The target was a GFA family protein from Burkholderiaceae.

Target sequence: MVDGRPFNSTVCHCSDCRRAAAAPLVACFSVKSENFHLTRGTPRTFASSAWGTRSFCSECGTQLTFVHAELPGEVDVTTCSLDMPESIPPTDHVHTASRLPWMHLADALPKHSGRRPPV

Starting minibinder sequence: GSSSSRPAIFVVMVDKEDDRAEILLPRGMDRAEKEYIRRIAASYLEKGYTVELVFLDPEGRKRTVTAAPDELEKVRRVLRSLN

Here is the predicted structure of the unmutated complex.
């Protein structure tokens, strides 16, 4: 277990992520909640599913976080909400069973039809 | 451009095995945000961590500055250099 580092950096194809971001895919990563800092902005939260709560900036609309109900000590962060998203590249794709069929990606990253298996 | 309503997000990436904390700085920080980040960096330096600040310089180039535990002034200098 790598303490404090971002983990599970991925491209998510699930329909919940797609709807929340109004986008065909969403890059995101996980950190321990103590390592995520919002220093400016007005976050609003909503229950996006039975499994979790999302936050977004009410001033600009940027999607910020997802917290899974069973994992309250972790937070998933949208990679592109950071000013330097290239610093946290994805390591795989998840939920590719829900990939939109007109999305064609040329990368060689591992693809998981659903959730990534536990490590 | 600067926007006071745009979120400023940063993450701290901590490696306890190497006593290293990496902080990805947001753009467009005001004085209060710089002070908040300085306090977090200082807390890690006081614990003996090396702190790496990763940021975009005024020309948009990615830069990394590494501060050893006794180099808090280096952190202050970086934060002063950013608008």

Every structure and outcome here was predicted by computation, with the interface as the basis for judgment, and none was measured.

The first mutant, P7E/V12L/P26G/F55H, was expected to weaken the complex. Binder Pro7 had rested against target Cys57, Cys60 and Leu64, while Val12, in the binder's first strand, had paired its backbone with target Asn35. Pro26 and Phe55 had only grazed the target. The mutant could not be placed reliably, so no swap could be singled out.

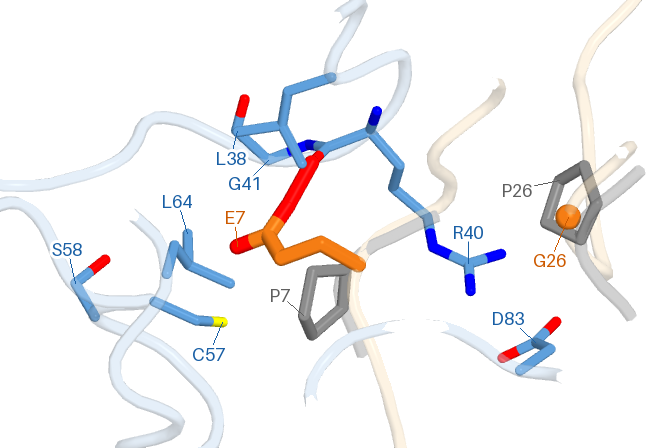
P7E and P26G near target Arg40, Cys57, Leu64 and Asp83, with old side chains gray, new ones orange and target residues blue. These views use one predicted model apiece and draw its polar contacts as dashes; the text follows the consensus of the predictions, so the two can differ.

When S4W was modeled, the complex was essentially unaffected. Near the binder's N-terminus, serine had brushed target Arg40. Tryptophan lay against target Cys60 and hydrogen-bonded to the Glu59 backbone, but extra contact on a presumably flexible tail bought little.

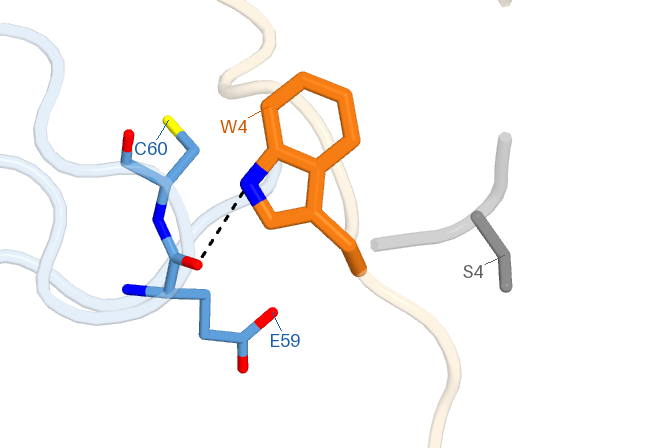
S4W beside target Glu59 and Cys60, with the old binder laid onto the new pose.

Against the parent sequence, R6E roughly tied on predicted affinity. This binder loop position kept its backbone hydrogen bond to target Arg40. Reversing the charge removed both a salt bridge to target Asp83 and a repulsion from Arg40, which may have canceled out.

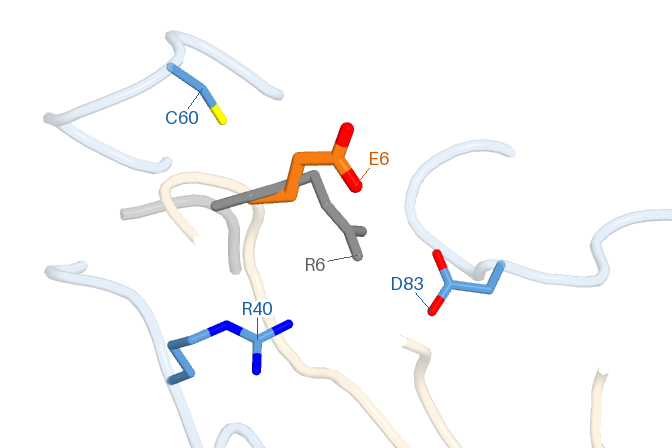
R6E near target Arg40, Cys60 and Asp83.

For the binder carrying K62R, predicted association was on par with the parent sequence. In the binder's fourth strand, lysine's hydrogen bond to target Ser87 gave way to arginine leaning on Met84, apparently an even trade.

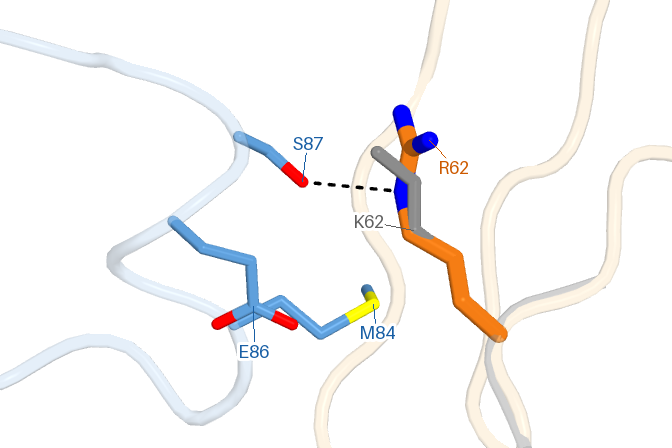
K62R beside target Met84, Glu86 and Ser87.

Predicted binding after A8G was better than that of the parent sequence. This first-strand position kept its backbone hydrogen bonds to target Thr39 and Arg40, losing only alanine's contact with Arg40. Removing the methyl group may have let the strands settle together more comfortably. A8G was carried forward.

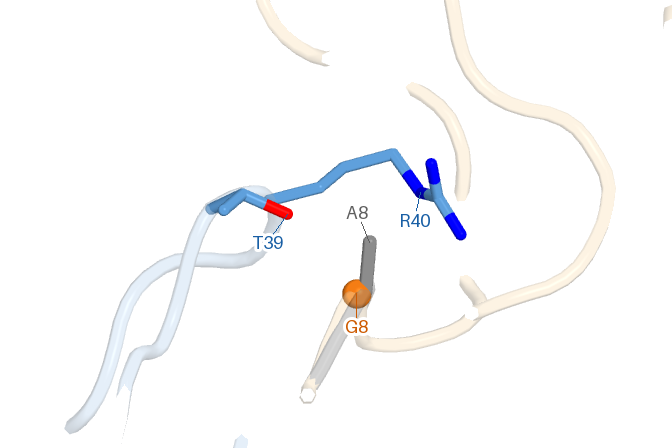
A8G against target Thr39 and Arg40.

V14N was expected to leave the complex about unchanged. Binder Val14 had paired its backbone with target Gly4, whereas asparagine hydrogen-bonded to target Asn35. Binder Val11 and Asp15 also lost contacts, so the new bond seemed merely to compensate.

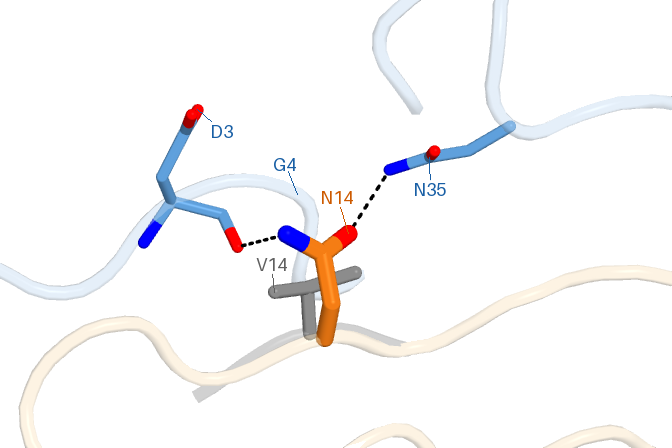
V14N near target Asp3, Gly4 and Asn35.

When M13S was modeled, the complex was greatly stabilized. Methionine, in the binder's first strand, had pressed against target Pro6 and Ile88, while serine only skimmed Gly4, Arg5 and Pro6. Relief of crowding was possible, but the contacts did not explain so large a gain. M13S joined the parent sequence.

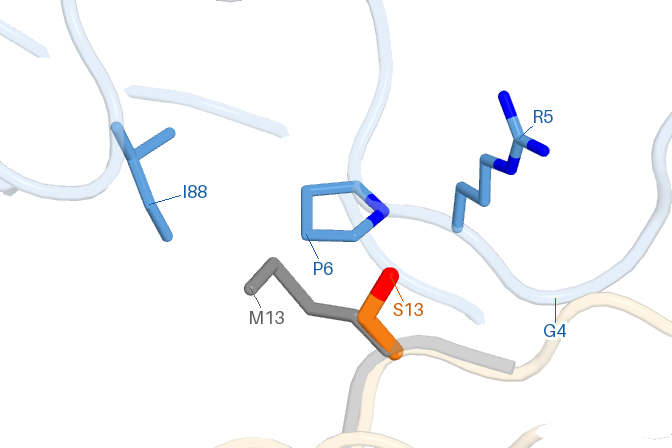
M13S among target Gly4, Arg5, Pro6 and Ile88.

Against that parent sequence, S4Y/R6H/P7E/G8E lost heavily on predicted affinity. Binder Tyr4 found no lasting partner, and His6 traded a backbone bond to target Arg40 for contact with Cys60. Glu8 formed a salt bridge with Arg40 but sat near the like-charged target Asp83. Glu7 brought a carboxylate against target Leu38, Cys57 and Leu64. Burying charge there could have been costly, though no swap was tested alone.

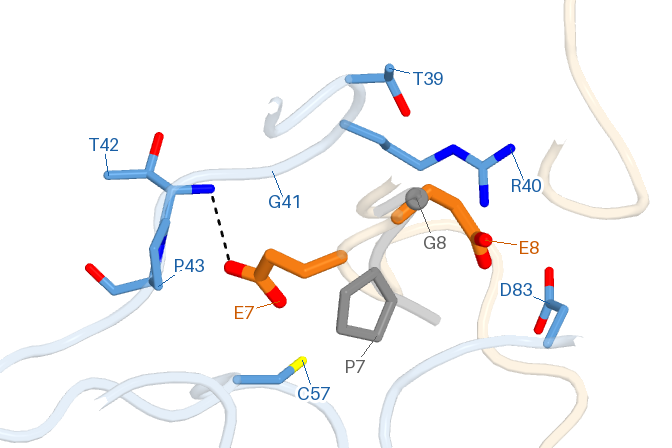
P7E and G8E near target Thr39, Arg40, Cys57 and Asp83.

For the binder carrying P7L, predicted association was favored over the parent sequence. Proline had touched target Cys60 and Leu64. Leucine nestled against Cys57, Thr62 and Leu64, and its backbone hydrogen-bonded to Arg40, while binder Arg6 switched its backbone bond to target Gly41. A larger hydrophobic side chain and a freer backbone plausibly suited this spot, and P7L was kept.

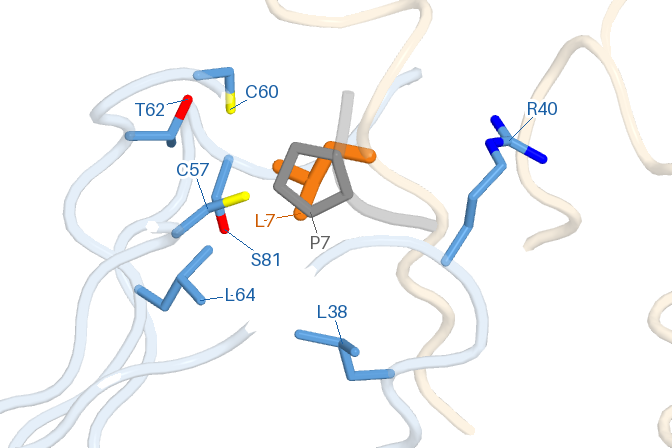
P7L among target Arg40, Cys57, Cys60, Thr62 and Leu64.

Predicted binding after S3F/G8Y/V14T/I40N was far worse than that of the parent sequence. Binder Ser3 had been free of the target, but Gly8 and Val14 had supplied backbone pairing, and helical Ile40 had touched target His37. No trustworthy pose emerged. Bulk at position 8 was one suspect among several.

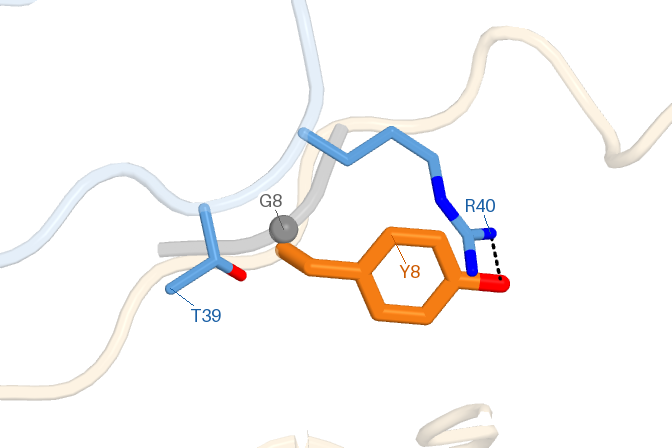
G8Y beside target Thr39 and Arg40.

S3L/G8Y/I9L/R27D was expected to weaken the complex severely. Binder Leu3 stayed clear of the target, and Leu9 kept isoleucine's neighbors, target Phe36, Leu38, Ser81 and Leu82. Tyr8 lay against target Arg40 and hydrogen-bonded to it, but binder positions 7, 27 and 28 lost their backbone bonds to that arginine. Tyrosine may have disturbed this network, although R27D could also have done so.

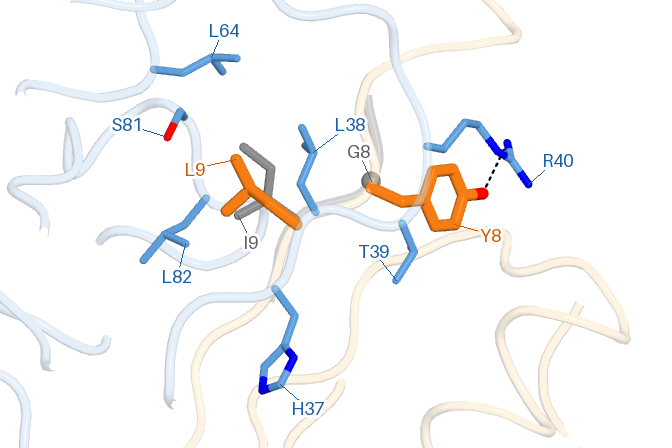
I9L and G8Y near target Leu38, Thr39, Arg40 and Leu82.

When S5N/R6K/L7V/P26K was modeled, the complex was strongly destabilized. Binder Asn5 kept its backbone bond to target Arg40, but Lys6 lost the hydrogen bonds to target Gly41 and Glu59. The shorter Val7 no longer reached target Thr62 or bonded to Arg40, and Lys26 placed positive charge near Arg40. Any of these might have contributed.

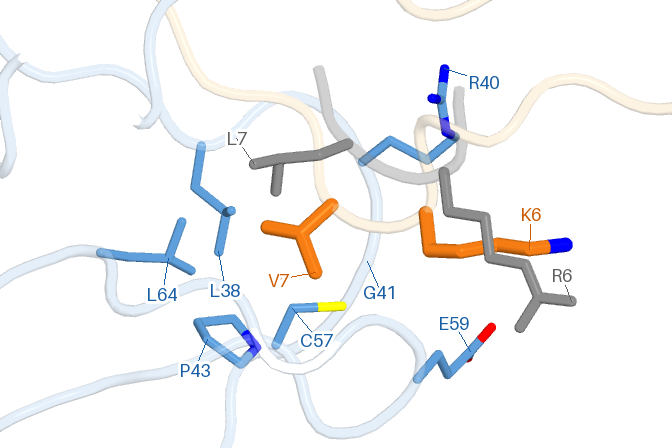
L7V and R6K near target Arg40, Gly41, Cys57, Glu59 and Leu64.

Against the parent sequence, S13M/R31E/Y36L/V54S came out about level on predicted affinity. Binder Met13 regained contact with target Ile88, position 31 stayed outside the interface, and Ser54 still touched target Met84. In the binder's helix, Leu36 lost tyrosine's hydrogen bond to target His37. Methionine's return brought no net penalty, so either the accompanying swaps offset it or serine's advantage depended on context.

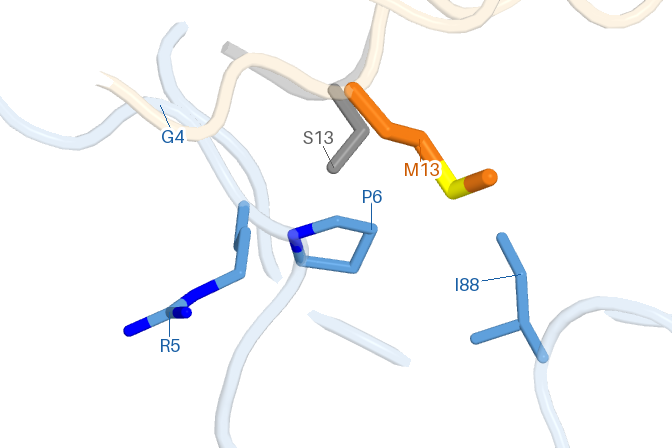
S13M beside target Gly4, Arg5, Pro6 and Ile88.

For the binder carrying Y36E/I40H/V54S/K62R, predicted association was favored over the parent sequence. The helix's Glu36 and His40 drew back from target His37, as did Ser54, in the third strand, from target Met84. Arg62 kept lysine's contact with Met84 and its hydrogen bond to Ser87, while fitting more closely against that serine, and binder Val11 gained contact with target Leu82. K62R alone had tied earlier, so no single swap earned the credit. All four were carried forward.

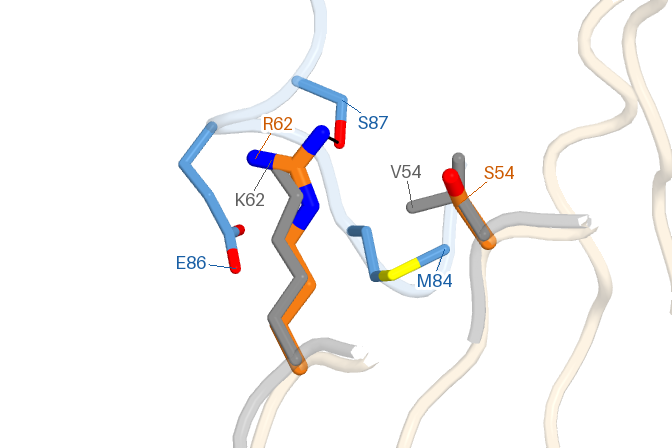
K62R and V54S near target Met84, Glu86 and Ser87.

Predicted binding after E17D matched that of the parent sequence, more or less. Neither acid in this binder loop held on to the target, so shortening it probably mattered little.

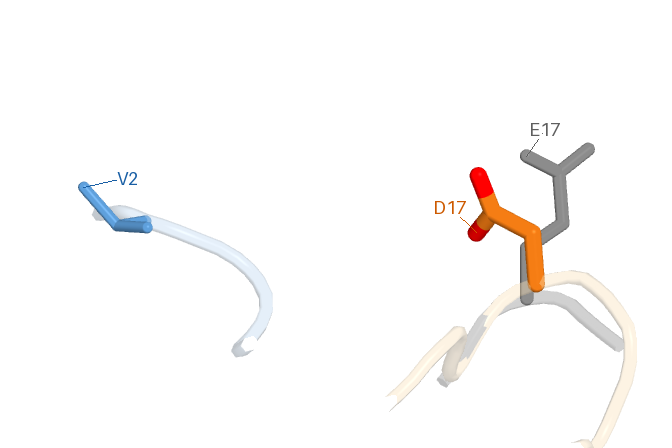
E17D shown with target Val2.

S5D/V12S/V14Q/L24M was expected to weaken the complex sharply. Binder Asp5 retained the backbone bond to target Arg40, and Met24, in the second strand, added target Met84 to leucine's contacts with Ser87 and Ile88. Ser12 and Gln14 made side-chain hydrogen bonds to target Asn35, but position 14 lost its backbone pairing with target Gly4 and Arg5. Replacing two strand-favoring valines may have frayed the pairing, though V14N alone had been tolerated earlier.

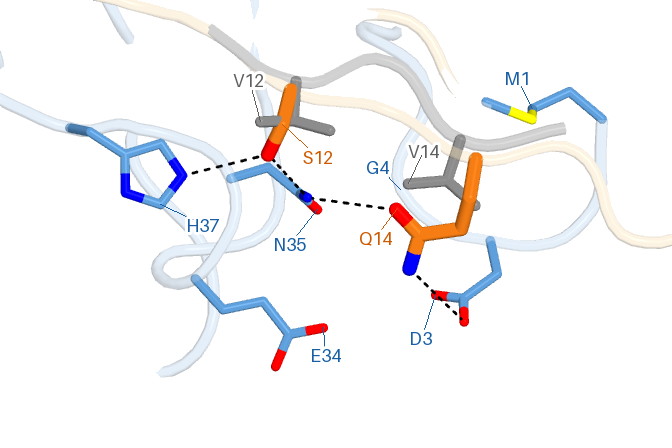
V14Q and V12S near target Gly4, Asn35 and His37.

When V11P was modeled, the complex was greatly destabilized. Binder Val11 had sat against target Phe29 and Leu82. Proline kept only Leu82, and binder Val12 lost its close fit against target Asn35. Proline lacks an amide hydrogen and suits strands poorly, so it probably distorted the central pairing too.

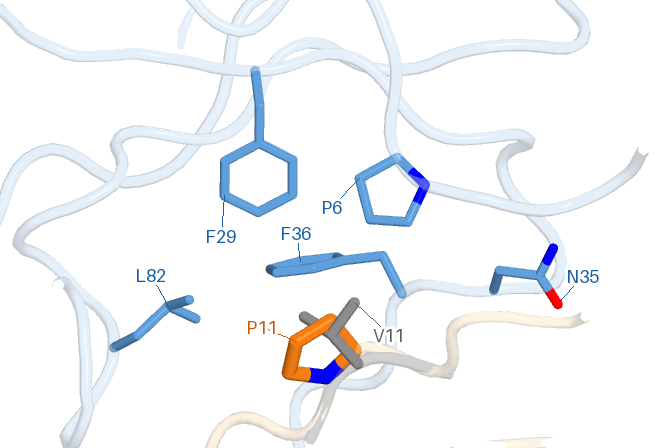
V11P among target Phe29, Asn35, Phe36 and Leu82.

Against the parent sequence, E33G lost on predicted affinity. From the binder's helix, glutamate had hydrogen-bonded to target Thr39 and formed a salt bridge with Arg40. Glycine did neither, and binder Leu7 and Arg27 lost their backbone bonds to Arg40, suggesting that the glutamate had held that arginine in place.

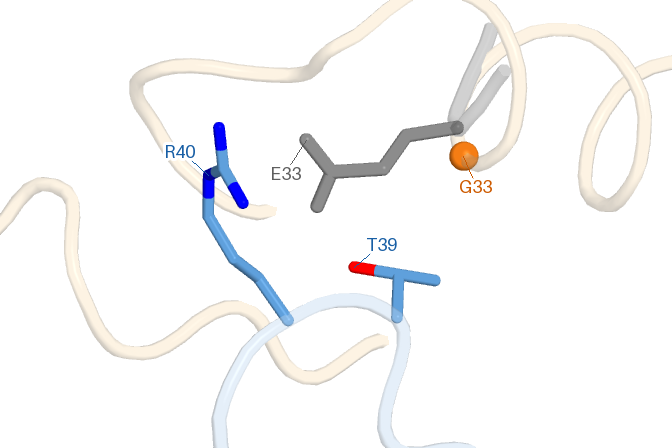
E33G beside target Thr39 and Arg40.

The best design overall carried P7L/A8G/M13S/Y36E/I40H/V54S/K62R. It had a confidently modeled interface and was predicted to bind far better than the starting design.

Final sequence: GSSSSRLGIFVVSVDKEDDRAEILLPRGMDRAEKEEIRRHAASYLEKGYTVELSFLDPEGRRRTVTAAPDELEKVRRVLRSLN

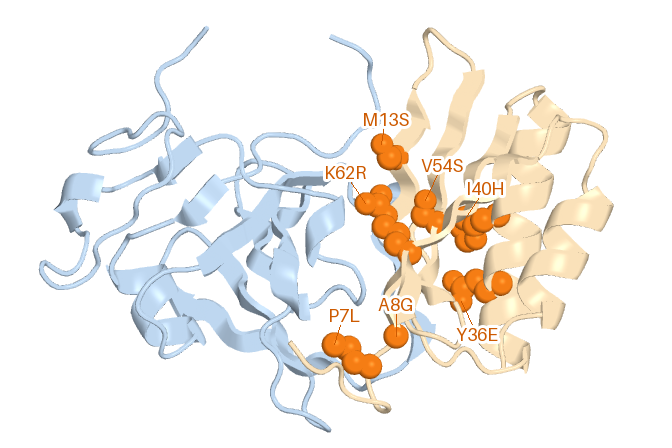
The final complex, with the target pale blue, the binder pale orange and side chains changed from the start as orange spheres.

Taken together, the predictions favored a binder strand, positions 8 to 14, pairing its backbone with target Arg40, Thr39, His37 and Asn35, then Gly4 and Arg5. They favored leucine at binder position 7 for the patch around target Cys57, Thr62 and Leu64, glycine at 8 and, at least in one context, a small serine at 13. Hydrophobic Ile9 and Val11 covered target Phe36, Phe29 and Leu82. Target Arg40 was best served by an acid at binder position 33 and by surrounding backbone hydrogen bonds, while binder Leu24, Leu56 and Arg62 covered target Met84, Ser87 and Ile88.

The predictions most clearly disfavored proline at binder position 11 and removal of the acid at 33. With less certainty, because the swaps came in groups, they disfavored glutamate or valine at 7, large side chains at 8, lysine at 26 and polar residues at both 12 and 14. Added contacts alone were no guide to predicted affinity.